Designing a minibinder against a TlpA family protein disulfide reductase

The target, a TlpA family protein disulfide reductase from Rhodobacterales, poses a problem of mixed chemistry. Its site combines greasy side chains with charged residues and backbone groups, so a binder must cover nonpolar surface without stranding polar atoms away from water. All structures and binding outcomes here are computed, and none is measured.

Target sequence: MCRRSVLVGLAMPYLATPAEARPPFRLRSDPQQLLSPPILDEKGTTRYLDDFAGRVILLNIWATWCPPCREEMPMLERLEKRLGGADFAVLPLCIDDAGIGRGRQFYDEIGLDALPLYWAEPLRVQLALAFIGLPTTLLIDRQSREIGRLQGPFAWDSDDAVEQIVGAF

Starting 87-residue minibinder: QVYDELSPEQKDFSDIFEEVMFEEDKEEALKEIDSKKHLTENQKNFLKRFVRNRPDMKGYEFKMGGKEVSPTEYFARKVKYYFKLNQ

Computed backbone of the complex, before any changes:
Amino acid sequence: MCRRSVLVGLAMPYLATPAEARPPFRLRSDPQQLLSPPILDEKGTTRYLDDFAGRVILLNIWATWCPPCREEMPMLERLEKRLGGADFAVLPLCIDDAGIGRGRQFYDEIGLDALPLYWAEPLRVQLALAFIGLPTTLLIDRQSREIGRLQGPFAWDSDDAVEQIVGAF
Amino acid sequence: QVYDELSPEQKDFSDIFEEVMFEEDKEEALKEIDSKKHLTENQKNFLKRFVRNRPDMKGYEFKMGGKEVSPTEYFARKVKYYFKLNQ
């Protein structure tokens, strides 16, 4: 931003504001209807995404074999503890081929006890939600429409994530 | 290899899928999909959803079940399942 003629013996300060002050999503101006796969809960009940209508949903698609997925799960639990309730829920959707028990085993290994767990068949969810790669995270409004999507991990318990998510309430 | 097991129609669809996912310009990829007059509207919409949602494909490493797979095998598996669901 400095004009070249006005540099006073300083390296050009790259004013990277805390440059990590980036929200996780580029929010959509046109919310997108979702095609829901069948989603299994730990009681064996089949659910669909519109069963969660009325809350903002952070749908996190993950697998136990995905290192960045595993690394972000504690942050998702902290987010759930902080924001979970009438307005919001985290919906962790495990896609391990072996089923929901692999996700539960991972939660037990790292001591997660407050984060919900769901499962969907890997190819079915990939086709329904049209993504490649993990983790993939969707921000879903109270009417079960997609308003944001992120490929890759994020610091979900950060102020940037919390502010954007609360802003979608 | 799942690609080798595909029917000629399924191989054609898989080849198009891979091609449009690696087209650097998203708008050109969407235009290419629309130019494929033999595709149904459902098939075009399927491809367009993936193109619109794709990450940066440059250097992307494809995995299924935690194992590296070639791009061709990755898309072939999705195509095989797509045709199974729509049969």

Mutations always refer to the binder. Each step alters the parent sequence, the best design so far, which is replaced only by a variant predicted to be better.

With F50L and Y74V, predicted binding comes out weaker than for the parent sequence. F50, in binder helix 3, lies against target L127, A130, F131 and I132, while Y74, in helix 4, meets I132. In a changed pose, the leucine only grazes target L123 and the valine meets L35, suggesting that the rings help seat the binder.

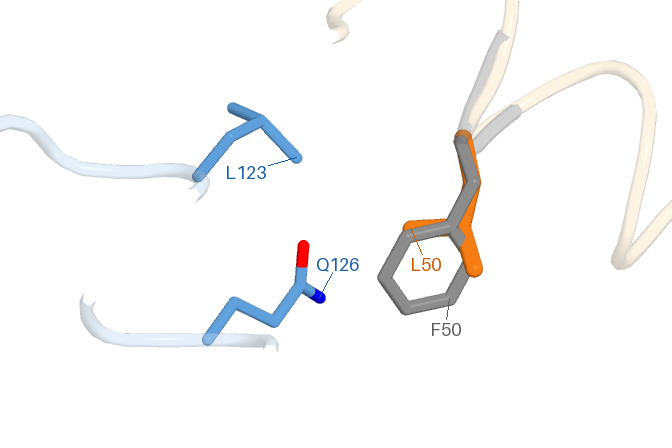
F50L near target L123 and Q126, with the old binder laid onto the new pose (old side chain gray, new orange, target blue). Each close-up shows one of several predicted models, with close polar atoms joined by dashes; the text goes by what most predictions agree on, which may be fewer bonds.

The binding prediction for N53K with K78F is a loss. N53, in helix 3, gives up its hydrogen bond to the target A130 backbone and its contact with R149. In helix 4, F78 touches target Q126, L127 and A130 but lacks the lysine's hydrogen bond to Q126. The pose shifts, and neither mutation can be singled out.

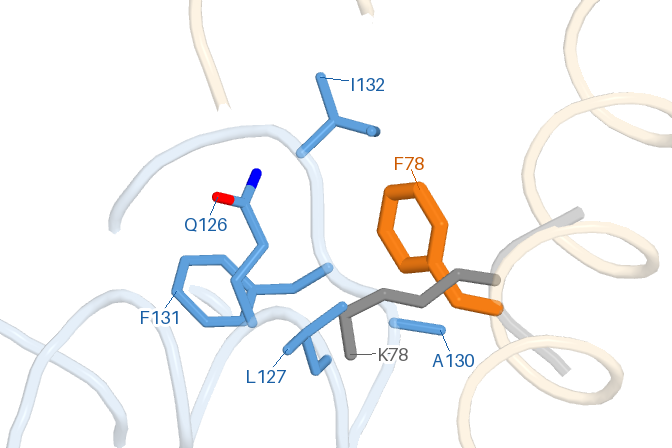
K78F near target Q126, L127 and A130, with the old binder laid onto the new pose.

Assuming the binder acquires Y74L alone, the complex is expected to be less stable. The leucine leaves target I132 for L35 and L127 in another altered pose, so hydrophobicity alone seems insufficient here.

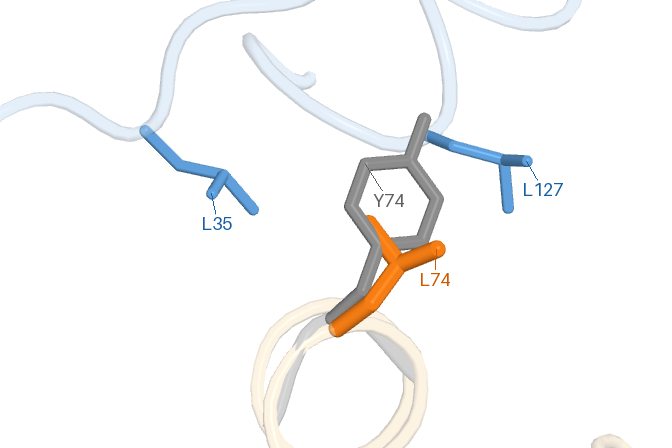
Y74L near target L35 and L127, with the old binder laid onto the new pose.

F46Y with Y74R appears to compromise predicted binding severely. The original rings rest on target L127 and I132 respectively, and both replacements are more polar. The variant has no reliable placement, so its contacts cannot be read.

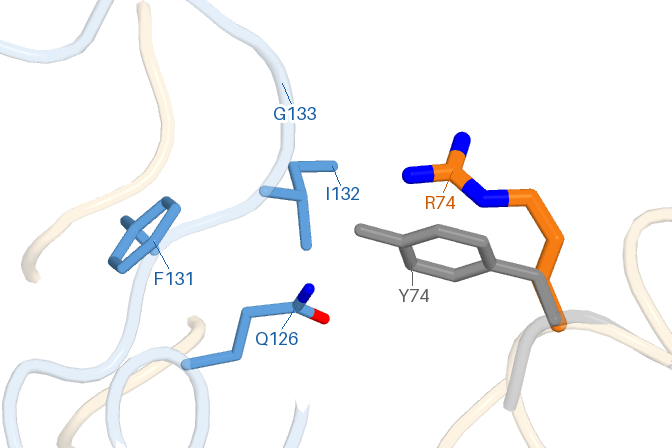
Y74R near target Q126, I132 and G133, with the variant laid onto the earlier pose.

Once Y60R and Y74R are made, the modelled interaction is undermined. Both tyrosines cover target I132, and the loop residue Y60 also hydrogen-bonds to the G133 backbone. The arginines merely skim Q151 and I132, and binder P55 and M57 lose I132 too. Charged groups probably make a poor enclosure for isoleucine.

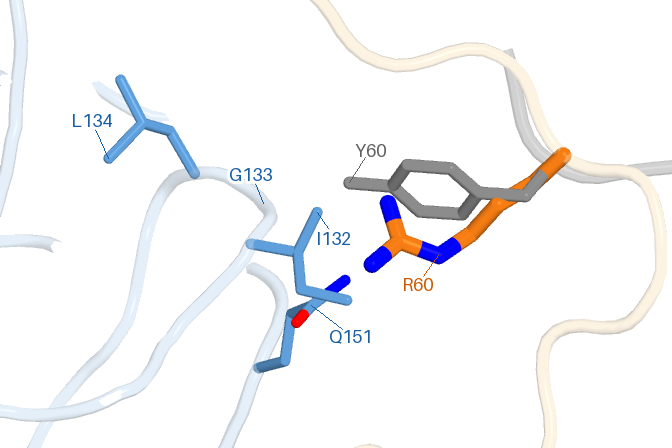
Y60R near target I132, G133 and Q151.

With L85T, computed binding is about equal to that of the parent sequence. This helix 4 position loses its contact with target R124, and binder Y81 its hydrogen bond to E121, so both interactions look dispensable.

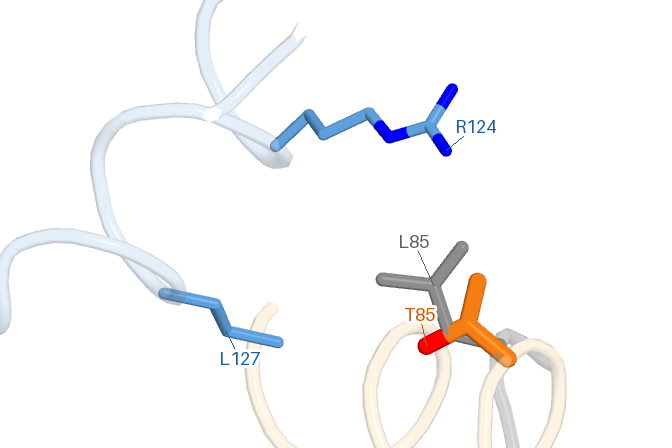
L85T near target R124 and L127.

The prediction for R77H is no appreciable change. Either side chain only brushes target L123 from helix 4, leaving little to gain or lose.

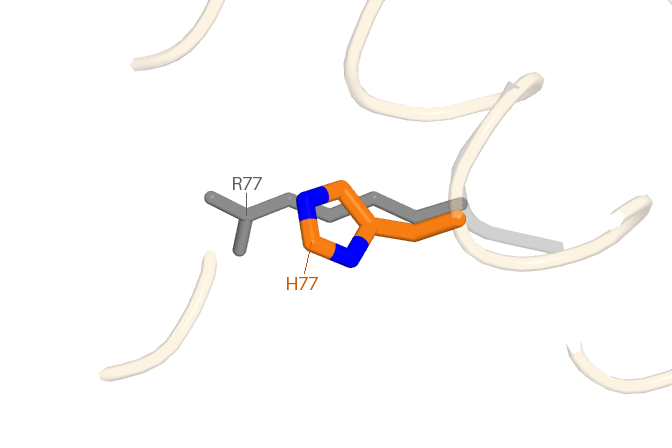
R77H, with no target residue close enough to be drawn.

If the binder acquires F46Y alone, the complex is expected to be far less stable. The helix 3 ring still meets target L127, while binder K78 loses its packing against Q126. The added hydroxyl may be costly to bury, though the contacts hardly explain so large an effect. This mutation could itself account for the earlier loss alongside Y74R.

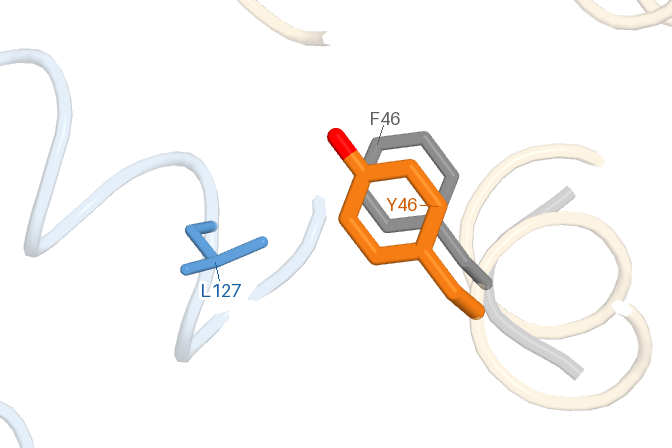
F46Y beside target L127.

F50Y appears to compromise predicted binding greatly. The tyrosine keeps target A130, F131 and I132 and gains a hydrogen bond to the Q126 backbone, but both it and binder K78 lose L127. The new bond presumably cannot repay the disturbed nonpolar packing.

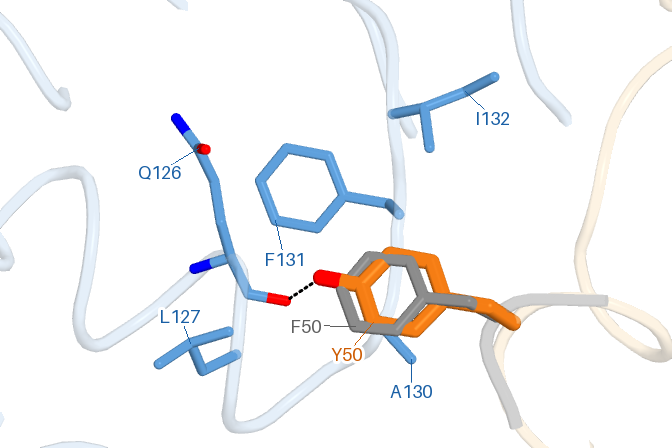
F50Y among target Q126, L127, A130, F131 and I132.

Once G65N is made, the modelled interaction is strengthened. The loop glycine scarcely reaches target W65 and D97, whereas asparagine lies against D97 and hydrogen-bonds to both its side chain and its backbone. An amide can donate and accept hydrogen bonds, which likely suits this acidic loop. G65N enters the parent sequence.

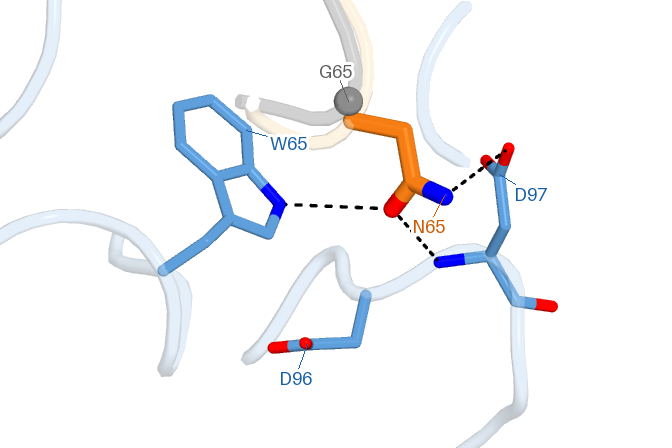
G65N near target W65, D96 and D97.

With R49Y and L85Q, predicted binding comes out far weaker. In helix 3, Y49 keeps the arginine's hydrogen bond to the target A128 backbone and adds contact with L129, while Q85 largely releases R124. Despite gains in the binder loop, F50 loses target F131, and N53 and Y60 lose backbone hydrogen bonds. Since position 85 tolerated threonine, R49Y is the likelier cause, though it is not isolated.

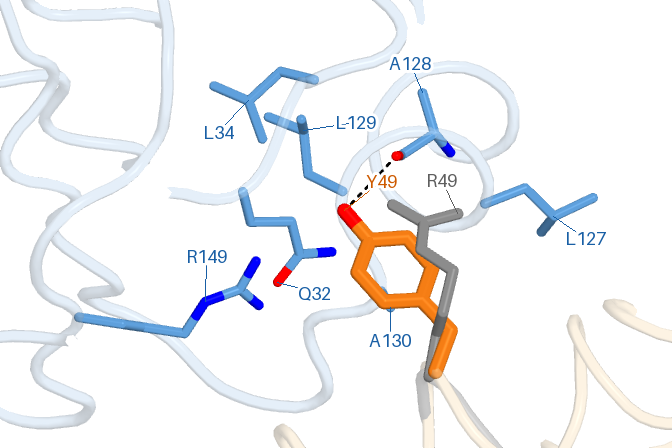
R49Y near target A128, L129 and A130.

The prediction for M21I with Y74I is a large loss. M21, in helix 1, and Y74 both touch target I132, with Y74 now also hydrogen-bonded to its backbone. The pose changes, leaving I21 without lasting contact and I74 against target L35 and L127, much like the earlier aliphatic replacements there.

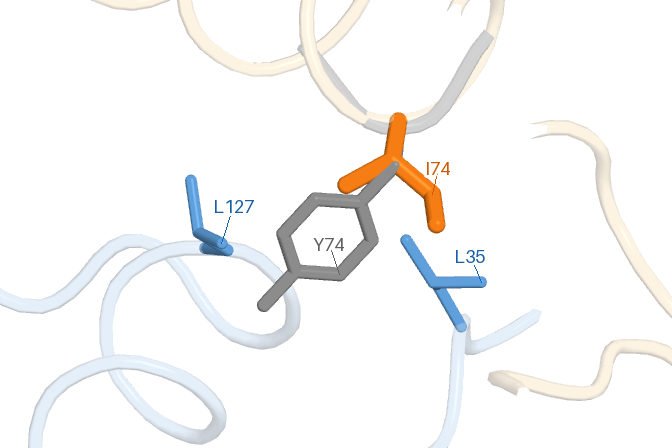
Y74I near target L35 and L127, with the old binder laid onto the new pose.

Assuming the binder acquires Y60H and K78L, the complex is expected to be more stable. H60 stays against target I132 without the tyrosine's backbone hydrogen bond. L78 keeps contact with target Q126 and L127, and the hydrogen bond to Q126 passes from the lysine to binder Y74. Leucine may suit this largely nonpolar patch better, but the credit belongs to the pair, and both are carried forward.

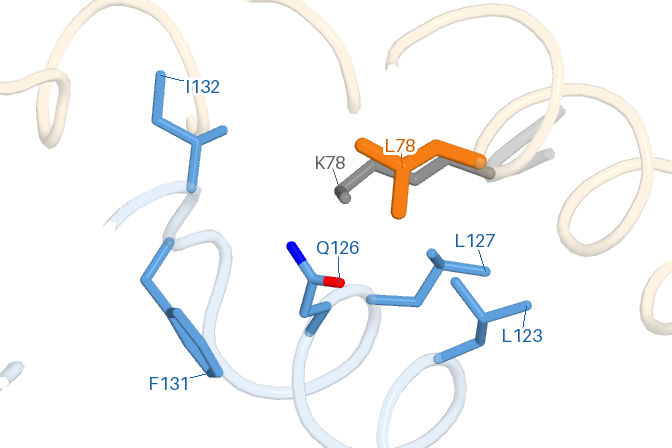
K78L near target L123, Q126 and L127.

Y74L, made in this new parent sequence, appears to compromise predicted binding severely. Leucine still touches target I132 but cannot hydrogen-bond to its backbone or to Q126. Binder F50 also loses F131, and N53 and N65 lose backbone hydrogen bonds, suggesting that the tyrosine steadies the wider interface.

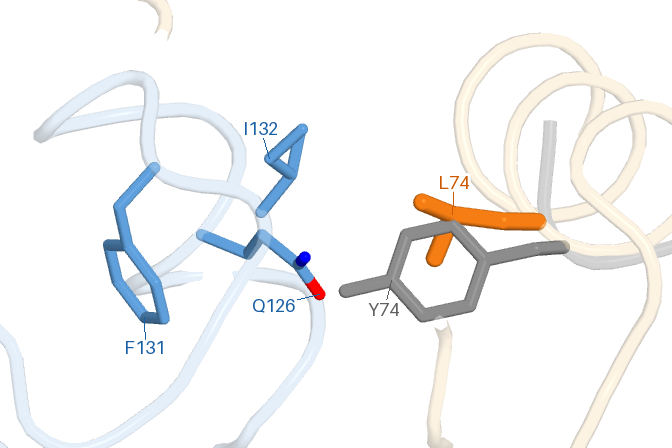
Y74L near target Q126, F131 and I132.

Once Y82N is made, the modelled interaction is essentially preserved. This helix 4 position moves from marginal to closer contact with target L127, and binder F50 also gains L127, without evident benefit.

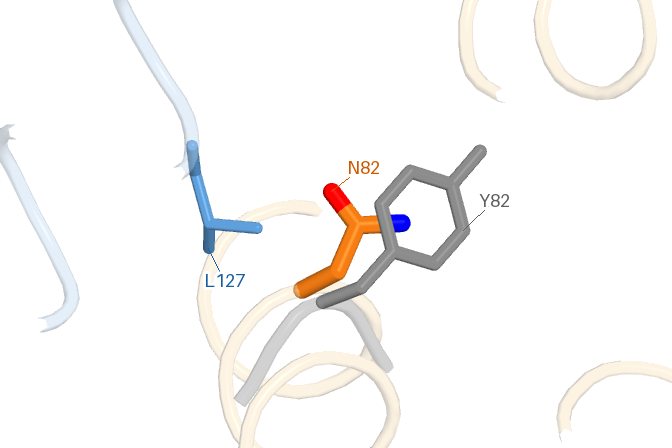
Y82N beside target L127.

With P55V and L78V, computed binding comes out weaker. In the loop, V55 keeps the proline's contact with target Q151 but loses I132, while the shorter V78 hardly reaches Q126 and L127. Binder F50 and Y74 gain packing against Q126, but F50 loses F131. Either mutation could be loosening the fit.

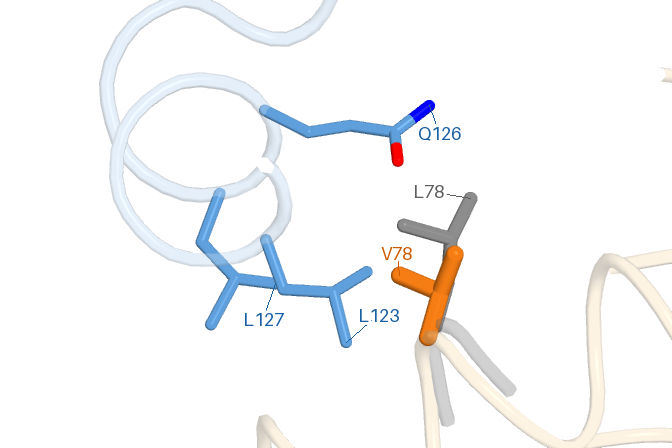
L78V near target L123, Q126 and L127.

The prediction for F50Q with F62Q is a large loss. Q50 retains only target A130, giving up F131 and I132, and Q62 in the loop nearly releases I132. Binder H60 trades I132 for a hydrogen bond to Q151, and N53 loses its bond to the A130 backbone. Polar amides seem poor substitutes for rings on this surface.

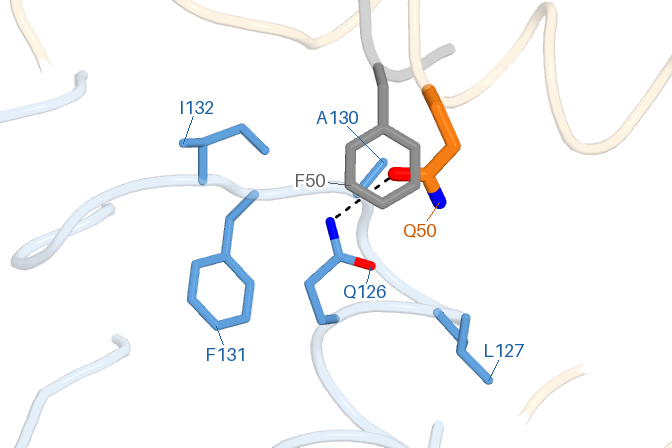
F50Q near target A130, F131 and I132.

If the binder acquires M21T and Y81V, the complex is expected to be about as stable as before. T21 nearly leaves target I132, and V81, in helix 4, keeps L123 and L127 but drops E121 and R124. Binder M57 loses I132 and Y74 its backbone hydrogen bond, but new contacts, including binder F75 with I132 and M64 with L123, may compensate.

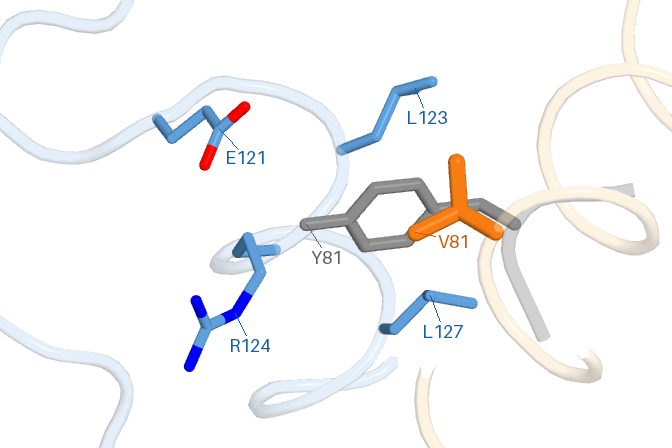
Y81V near target E121, L123, R124 and L127.

The best design overall carries G65N, Y60H and K78L. Its modelled interface is confident, and it is predicted to bind better than the starting design.

Final sequence: QVYDELSPEQKDFSDIFEEVMFEEDKEEALKEIDSKKHLTENQKNFLKRFVRNRPDMKGHEFKMNGKEVSPTEYFARLVKYYFKLNQ

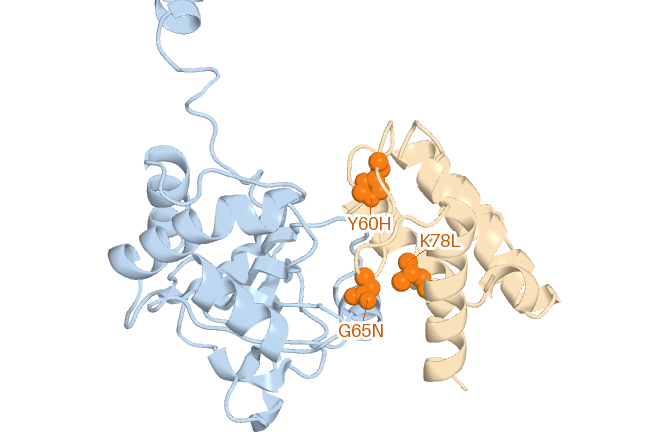
The final complex, with the target pale blue, the binder pale orange and the mutated side chains as orange spheres.

The predictions favor a binder that covers target L127, F131 and I132 with nonpolar surface and places hydrogen bonds around it. Binder positions 46 and 50 do best as phenylalanine, where even an added hydroxyl is costly. Position 74 does best as tyrosine, whose ring meets target I132 while its hydroxyl can serve nearby polar groups. Asparagine at 65 suits target D97, and histidine at 60 with leucine at 78 is favored as a pair. R49 and N53, bonded to the target backbone, are worth keeping, as are P55 and F62 beside I132, although each was changed only alongside another mutation. Positions 21, 77, 81, 82 and 85 tolerate at least one substitution. The changes to avoid are those that shrink the central aromatic residues or replace them with more polar or charged ones, since an extra hydrogen bond need not repay lost packing.